# Redesigning a Nanobody Against a Glutaredoxin Domain-Containing Protein

The target is the glutaredoxin domain-containing protein from Sporosarcina globispora.

Target sequence: MKMYTKTVCPKCMVAKSFFDNNDILYEAINLDQNESARDELVSKGFMAAPIVEFEGKYYTNMNEFQELVDQLS

Starting nanobody sequence: QVQLQESGGGSVQPGGSLTLSCAASGYQKNIFTSGWFRQAPGKENEGVAAIAVPSIYITYADSVKGRFTISRDNAKDTVYLRMNSLKPEDTAIYYCASQTREFTDWYEKFYWGQGTQVTVSS

A model of the two together, with the target as the first chain:
Amino acid sequence: MKMYTKTVCPKCMVAKSFFDNNDILYEAINLDQNESARDELVSKGFMAAPIVEFEGKYYTNMNEFQELVDQLS
Amino acid sequence: QVQLQESGGGSVQPGGSLTLSCAASGYQKNIFTSGWFRQAPGKENEGVAAIAVPSIYITYADSVKGRFTISRDNAKDTVYLRMNSLKPEDTAIYYCASQTREFTDWYEKFYWGQGTQVTVSS
Repeated sequence: MKMYTKTVCPKCMVAKSFFDNNDILYEAINLDQNESARDELVSKGFMAAPIVEFEGKYYTNMNEFQELVDQLS
Repeated sequence: QVQLQESGGGSVQPGGSLTLSCAASGYQKNIFTSGWFRQAPGKENEGVAAIAVPSIYITYADSVKGRFTISRDNAKDTVYLRMNSLKPEDTAIYYCASQTREFTDWYEKFYWGQGTQVTVSS
């Protein structure tokens, strides 16, 4: 599981806490420090952080994050 | 245009308390997640606390857990950071930041205040 984040990102803080509180492991990728990852996500039509990638699927809001946690629990 | 104004900073002794305020004006109905960030001299920005609505999720940096409380007054469109048991290492400029539900492009529109200085002197 990968989480794409930015350095100053209140939504990213919330998302990290959500997955941490549910004991879900993820690799955080800071898009402010990884231009190629940022450009790839933009080319796919993603417009904001946080973005969670798992098994080739992308999740972009707290409802979807809850669904993913429910699947993994 | 959303504008954020921090207030409530100042100087206190170790163990003291301060409450920071972040007043929002403009497009407040589109703001769903707000946070406090701080920057001490020579250090990177550090996330301190964040709060999201309408599904209320609150998170804190480990270094402030149990001492700081973030809250939001929806009637005033204001986010607060109540800081208790202040330590010299809490000395920094504190900024509030807010994000909308969605951006119109990848270069995320989020809003910063000017910052408010908190100084905890021994």

All structures and all changes in binding reported here were predicted by computation, not measured. Residues are numbered sequentially along each chain.

## 1. Q99R

As a variant of the current lead, here the starting nanobody, Q99R is predicted to be a weaker binder of the target. Q99 sits in CDR3, where it rests against target residues C9, P10 and K11, and its side chain hydrogen-bonds to the backbone of K11. With arginine there, the model gives no binding pose that can be trusted, so the fate of these contacts is unknown. A likely reason is charge: arginine is positive, and so is the neighboring K11. The lead keeps Q99.

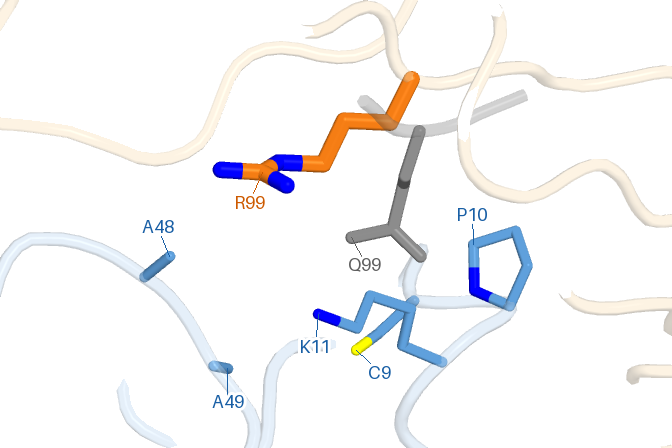
Close-up of the Q99R edit, with the old side chain in gray, the new one in orange and target residues C9, P10, K11, A48 and A49 in blue. In every panel, a dashed line is a polar contact in that particular model; some don't hold up in repeat predictions, and the text doesn't count them.

## 2. T59L

Binding of the nanobody after T59L is predicted to be worse than that of the current lead. T59 is in CDR2. It lies against M13 and S17 of the target and forms a hydrogen bond with S17. Leucine is of moderate size and greasy, with no hydroxyl group, so it cannot make that bond. This may be why the edit is unfavorable, though the variant's pose is too uncertain to show what replaces the old contacts. T59 stays in the lead.

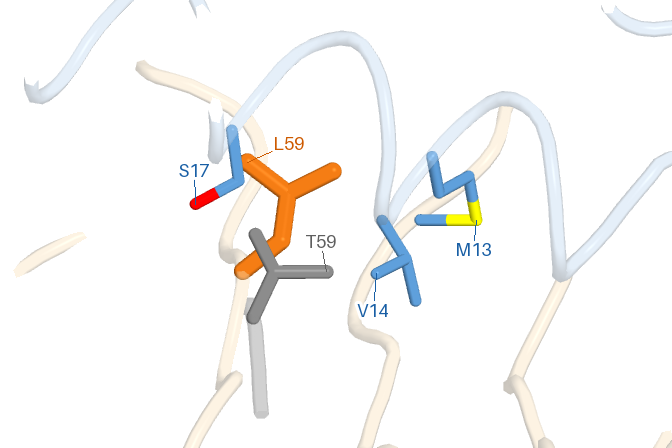
Close-up of the T59L edit beside target residues M13, V14 and S17.

## 3. N30Y + S34I + A52M

In the N30Y + S34I + A52M variant, the binder's hold on the target is predicted to be stronger. All three edits are carried forward into a new lead. The first two positions are in CDR1. Residue 30 has no lasting contact with the target as either asparagine or tyrosine, and residue 34 only grazes P10 as either serine or isoleucine. The visible change is in CDR2, where A52 touches V14 and the longer M52 touches both V14 and M62. The added greasy surface may account for some of the gain, but the edits arrive together and none can be credited alone.

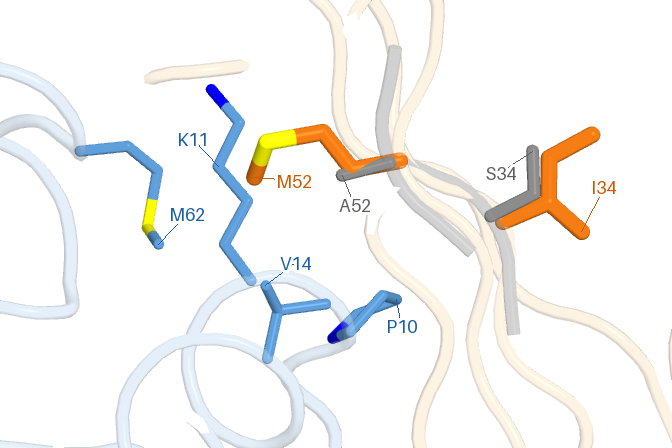
Close-up of the S34I and A52M edits, with target residues P10, K11, V14 and M62.

## 4. T33A

What T33A does to binding is, by prediction, strengthen it by a large margin, and the edit joins the lead. T33 is in CDR1 and touches P10 and K11; the smaller A33 touches only K11. The gains appear at its neighbors: A50 now meets P10, M52 meets K11, and Y95 meets V8. Against this, W106 loses its contact with M47. Since alanine itself makes fewer contacts, the benefit probably comes from its small size, which may let the surrounding residues settle closer to the target.

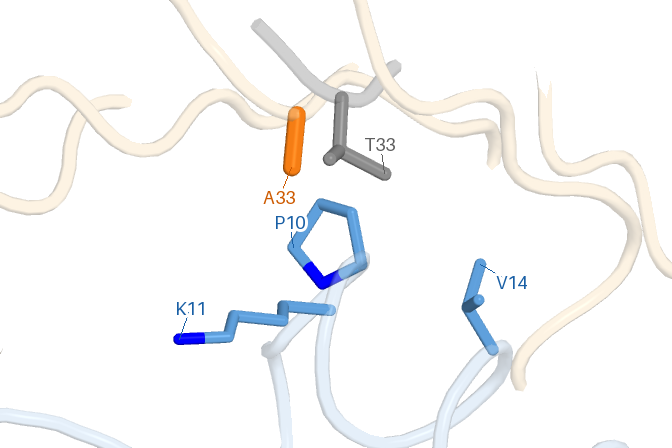
Close-up of the T33A edit, with target residues P10, K11 and V14.

## 5. T59L + D105G + E108Y

As a variant of the current lead, T59L + D105G + E108Y is predicted to be a far weaker binder of the target. In the lead, T59 contacts M13 and V14 and hydrogen-bonds to S17. D105, in CDR3, hydrogen-bonds to N61. E108, also in CDR3, forms a salt bridge with K11, lies against A48, and bonds through its side chain to the backbone of A49; its own backbone pairs with that of M47. No reliable pose emerges for the variant. The edits remove two negative charges and a hydroxyl group, a plausible cause of the loss, but their separate shares cannot be told apart. None is kept.

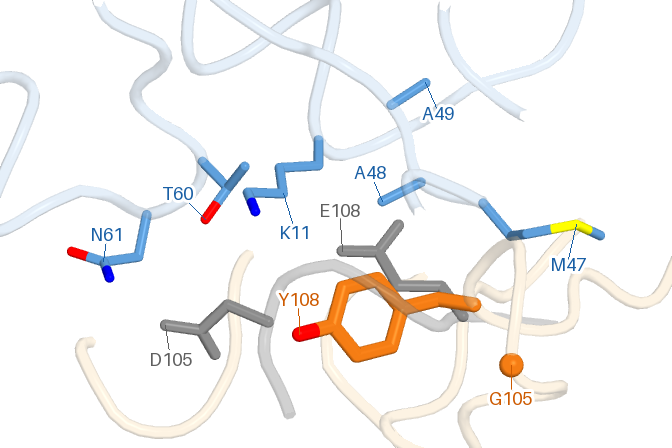
Close-up of the D105G and E108Y edits, with the variant laid onto the earlier design's pose and target residues K11, M47, A48, A49, T60 and N61 drawn.

## 6. Y57K

Binding of the nanobody after Y57K is predicted to be worse than that of the current lead. Y57, in CDR2, lies against V14, F18 and M62, a greasy patch on the target. K57 keeps only V14. Lysine carries a positive charge, which probably sits poorly among these nonpolar side chains, whereas tyrosine offers them a broad aromatic ring. The lead retains Y57.

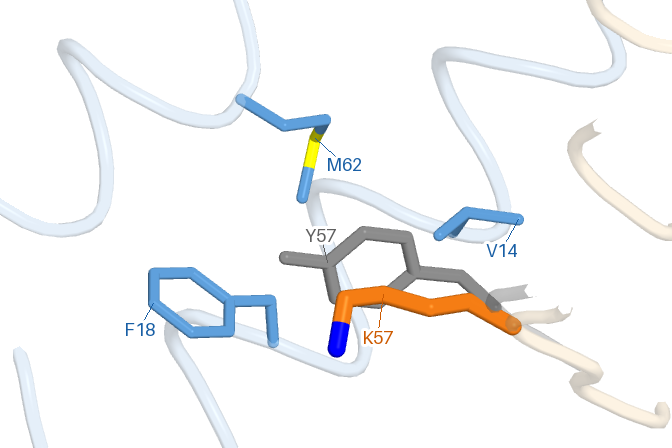
Close-up of the Y57K edit, with target residues V14, F18 and M62.

## 7. T59I

In the T59I variant, the binder's hold on the target is predicted to be far weaker. This is a single edit at the CDR2 position that contacts M13 and V14 and hydrogen-bonds to S17. Isoleucine is branched near the backbone, as threonine is, but has no hydroxyl group. The lost ability to bond with S17 is therefore a reasonable explanation, and it agrees with the result for T59L alone. The modelled pose is again too unsure to read contacts from, and T59 remains.

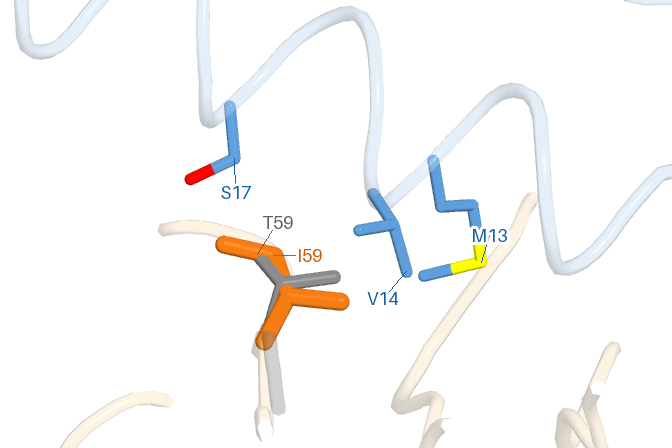
Close-up of the T59I edit, with target residues M13, V14 and S17.

## 8. T59S + A97V + F110R

What T59S + A97V + F110R does to binding is, by prediction, weaken it, so the lead does not change. S59 keeps the contacts with M13 and V14 and the hydrogen bond to S17, and its side chain also bonds to the backbone of M13. In CDR3, V97 keeps P10 and adds V8. F110, however, touches K6, C9 and A49, while R110 has no stable contact. Positive arginine may be unwelcome near K6, which is also positive.

Other parts of the interface shift too. Q99 gains C9, W106 gains L31, and D105 gains a backbone-to-backbone bond with M47 but loses its bond to N61. Y95 leaves V8, and R101 moves away from K11. With three edits made at once, the blame cannot be assigned to F110R alone.

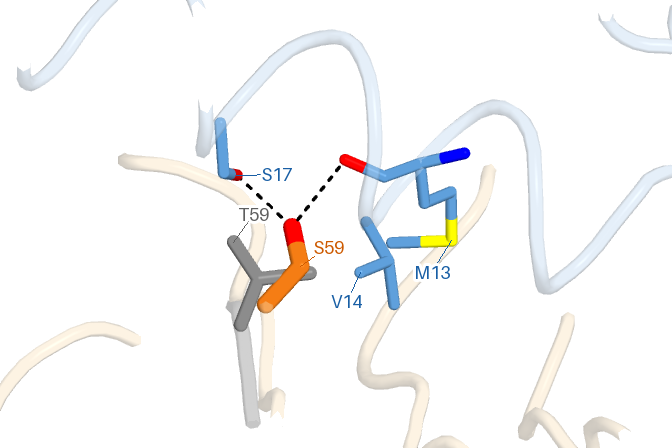
Close-up of the T59S edit, with target residues M13, V14 and S17.

## 9. A50F + Q99W + D105N

As a variant of the current lead, A50F + Q99W + D105N is predicted to be a far weaker binder of the target. A50, in CDR2, touches P10 and M13. Q99 touches P10 and K11, and its side chain hydrogen-bonds to the backbone of both K11 and A49. D105 bonds to N61. The variant has no dependable pose. Two of the edits put large aromatic side chains where smaller ones fit closely against the target, so crowding is a fair guess, but the trial does not separate the three. All are set aside.

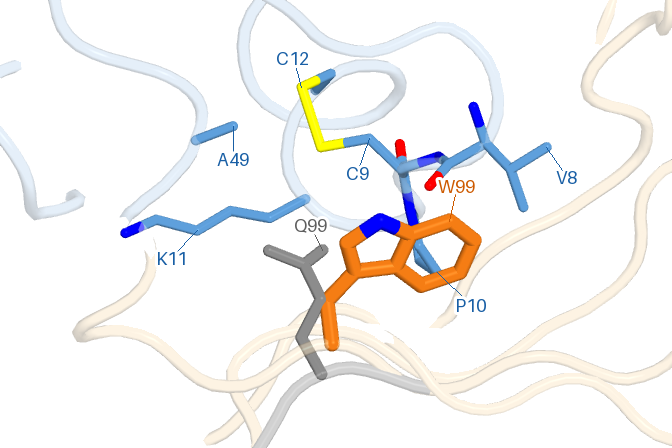
Close-up of the Q99W edit, with the variant laid onto the earlier design's pose and target residues V8, C9, P10, K11, C12 and A49 drawn.

## 10. Y57E

Binding of the nanobody after Y57E is predicted to be much worse than that of the current lead. Y57 lies against V14, F18 and M62. E57 only grazes V14 and M62 and loses F18, and the neighboring M52 gives up M62 as well. A negative charge is probably a poor match for this nonpolar patch. Y57K, with the opposite charge, is also predicted to be weaker, which points to charge of either sign as the difficulty. Y57 stays.

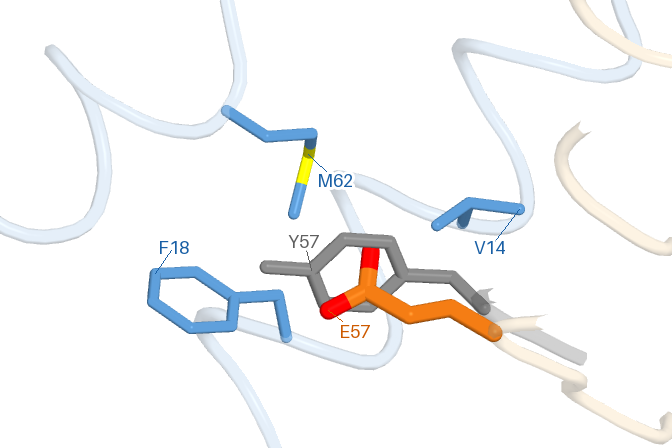
Close-up of the Y57E edit, with target residues V14, F18 and M62.

## 11. I34F

In the I34F variant, the binder's hold on the target is predicted to be about the same, and the lead keeps I34. Residue 34, in CDR1, brushes P10 as isoleucine and does no more as phenylalanine. Nearby, A33 loses its contact with K11. Because the side chain at 34 meets so little of the target, exchanging one greasy residue for a larger one plausibly matters little.

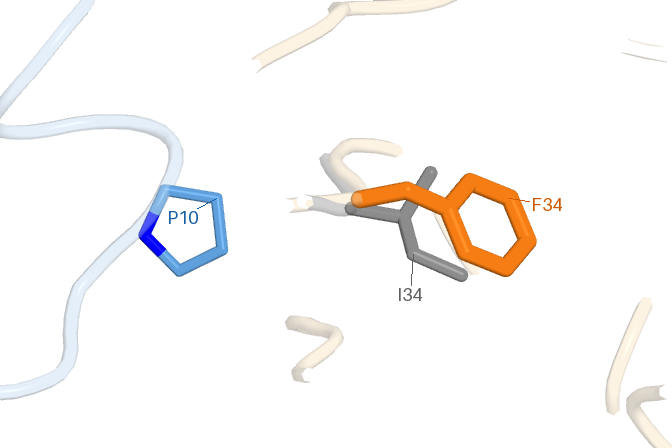
Close-up of the I34F edit, with target residue P10.

## 12. S98P

What S98P does to binding is, by prediction, weaken it greatly, and the lead keeps S98. This CDR3 serine has only a slight contact with P10, which proline loses. The larger changes are elsewhere. W106 gains L31, V42 and M47, while Y95 leaves V8, D105 loses its hydrogen bond to N61, and R101 is no longer near K11. Proline restricts the backbone, so the edit may act by reshaping the loop rather than through the contact of residue 98 itself.

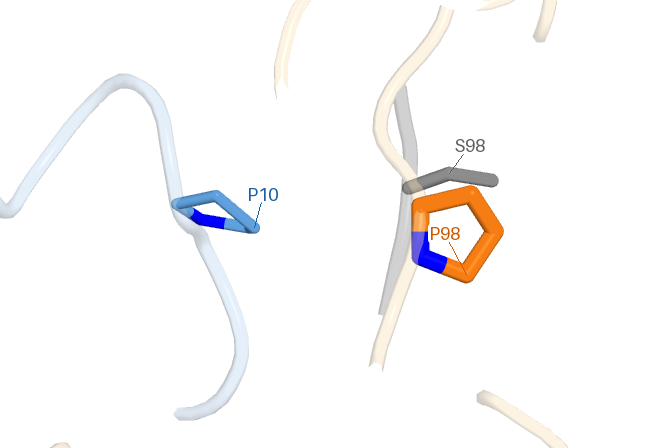
Close-up of the S98P edit, with target residue P10.

## 13. G35P + A50P + W106F

As a variant of the current lead, G35P + A50P + W106F is predicted to be a far weaker binder of the target. G35, in CDR1, barely meets P10, while A50 touches P10 and M13. W106, in CDR3, lies against F46 and pairs its backbone with that of M47. The model offers no trustworthy pose for the variant. Two prolines stiffen the backbone, which may disturb the loops, but the smaller aromatic ring at 106 could also contribute. The lead takes up none of these edits.

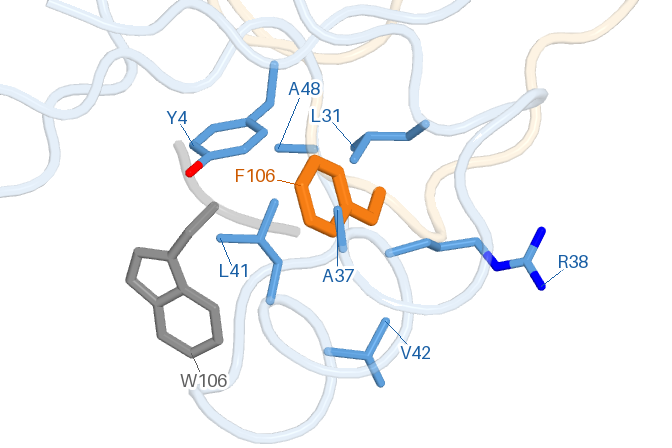
Close-up of the W106F edit, with the variant laid onto the earlier design's pose and target residues Y4, L31, A37, R38, L41, V42 and A48 drawn.

## 14. F32H

Binding of the nanobody after F32H is predicted to be worse than that of the current lead. F32 is in CDR1 and lies against K11, and H32 does the same. The only other listed change is that R101 moves away from K11, which removes a pairing of like charges and should not hurt. The contacts therefore do not explain the result. Histidine is more polar than phenylalanine, which may make it a less suitable partner here. F32 remains.

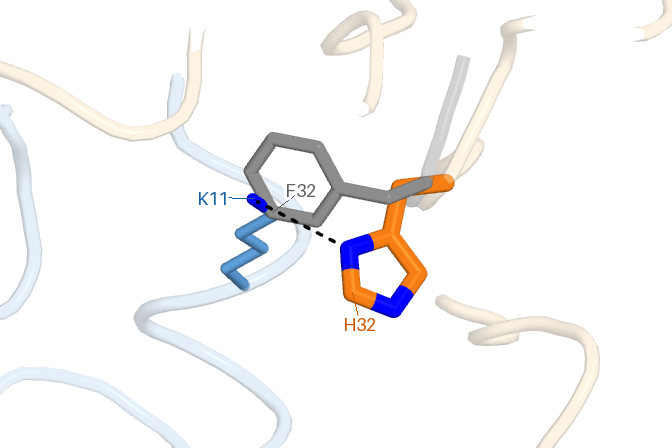
Close-up of the F32H edit, with target residue K11.

## 15. F32Y + S98L + D105G

In the F32Y + S98L + D105G variant, the binder's hold on the target is predicted to be far weaker. F32 loses K11 on becoming tyrosine, S98 loses its faint touch on P10 on becoming leucine, and D105 loses N61 on becoming glycine. A33 gains P10 and E108 gains packing against K11, but W106 loses its backbone bond to M47. Glycine has no side chain with which to replace the aspartate's bond, one likely part of the loss. The three effects remain entangled, and the lead is unchanged.

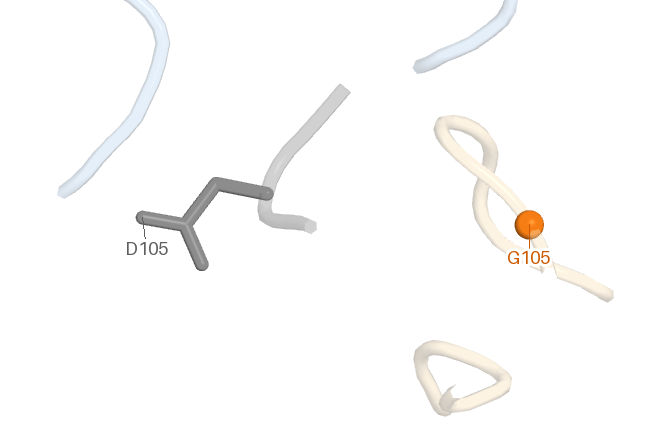
Close-up of the D105G edit, with the earlier binder laid onto the variant's pose and no target residue close enough to be drawn.

## 16. F32E + Q99D + W106G

What F32E + Q99D + W106G does to binding is, by prediction, weaken it greatly. E32 stays against K11 and adds a salt bridge to it. D99, however, keeps only K11, without the hydrogen bonds Q99 makes to the backbone of K11 and A49. G106 loses F46 and the backbone bond to M47. Some contacts appear, with A33 meeting P10, F103 meeting M47 and Y107 meeting R38, while N45 and Y95 leave V8 and M52 leaves K11. The new charge pair apparently does not make up for the losses, although no single edit can be held responsible. The lead stays as it is.

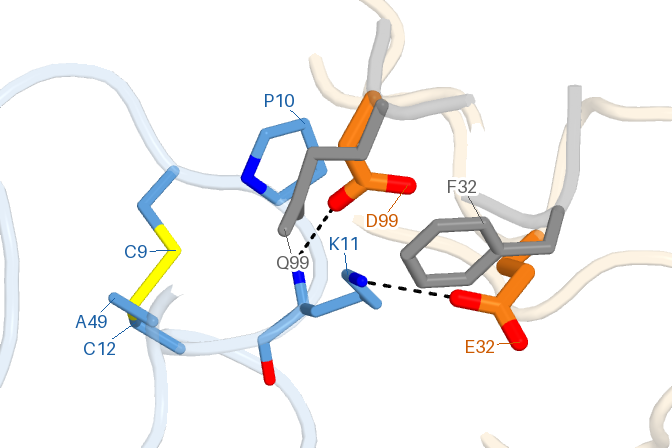
Close-up of the F32E and Q99D edits, with target residues C9, P10, K11, C12 and A49.

## 17. F32L

As a variant of the current lead, F32L is predicted to be a far weaker binder of the target, and F32 is retained. Leucine only skims K11, where phenylalanine rests firmly. A33 gains P10, Q99 gains C9 and W106 gains L31, but N45 and Y95 both lose V8, and R101 moves away from K11. Leucine is greasy but not aromatic, so the ring of F32 may be what suits this spot.

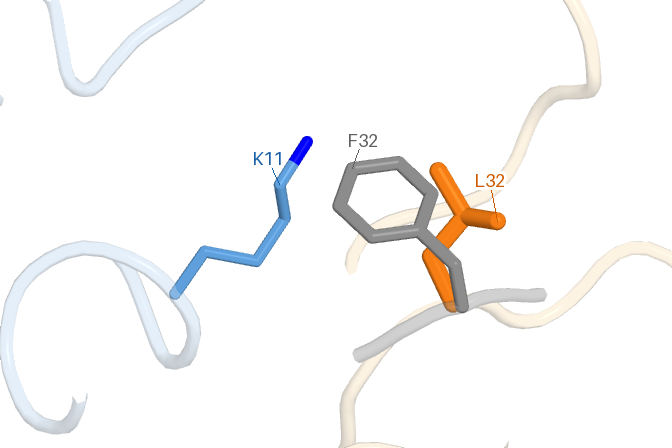
Close-up of the F32L edit, with target residue K11.

## The best design

The best design is the lead set at step 4, which carries N30Y, T33A, S34I and A52M. It is predicted to bind far better than the starting nanobody, and its modelled interface is confident.

Final nanobody sequence: QVQLQESGGGSVQPGGSLTLSCAASGYQKYIFAIGWFRQAPGKENEGVAAIMVPSIYITYADSVKGRFTISRDNAKDTVYLRMNSLKPEDTAIYYCASQTREFTDWYEKFYWGQGTQVTVSS

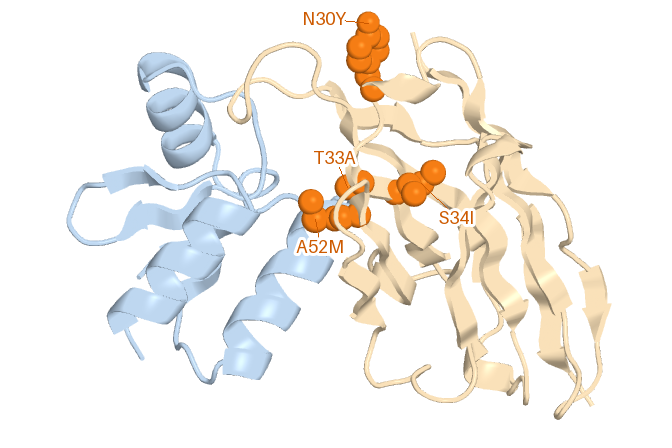
The whole final complex, with the target in pale blue, the binder in pale orange and the side chains that differ from the start shown as orange spheres.

## What this target wants from a binder

The predictions favor a nanobody that meets the target's nonpolar surface with greasy side chains and saves its polar groups for a few specific partners.

In CDR2, the predictions favor an aromatic residue at 57, against V14, F18 and M62; a charge of either sign is unfavorable there. Position 59 favors a small side chain with a hydroxyl group that can bond to S17, since both greasy replacements tested alone are weaker. Methionine at 52 fits the same nonpolar patch, although its benefit was never separated from that of N30Y and S34I.

In CDR1, a small alanine at 33 has the clearest support, as a single edit with a large predicted gain. Phenylalanine is favored at 32, beside K11, over histidine and leucine. Position 34 tolerates either isoleucine or phenylalanine.

In CDR3, glutamine at 99 suits the backbone of K11 and A49, and arginine is best avoided there. Proline at 98 is also best avoided. D105 facing N61, E108 facing K11, W106 against F46 and F110 near K6, C9 and A49 all look worth keeping, but they were changed only alongside other residues, so their individual importance is still an inference.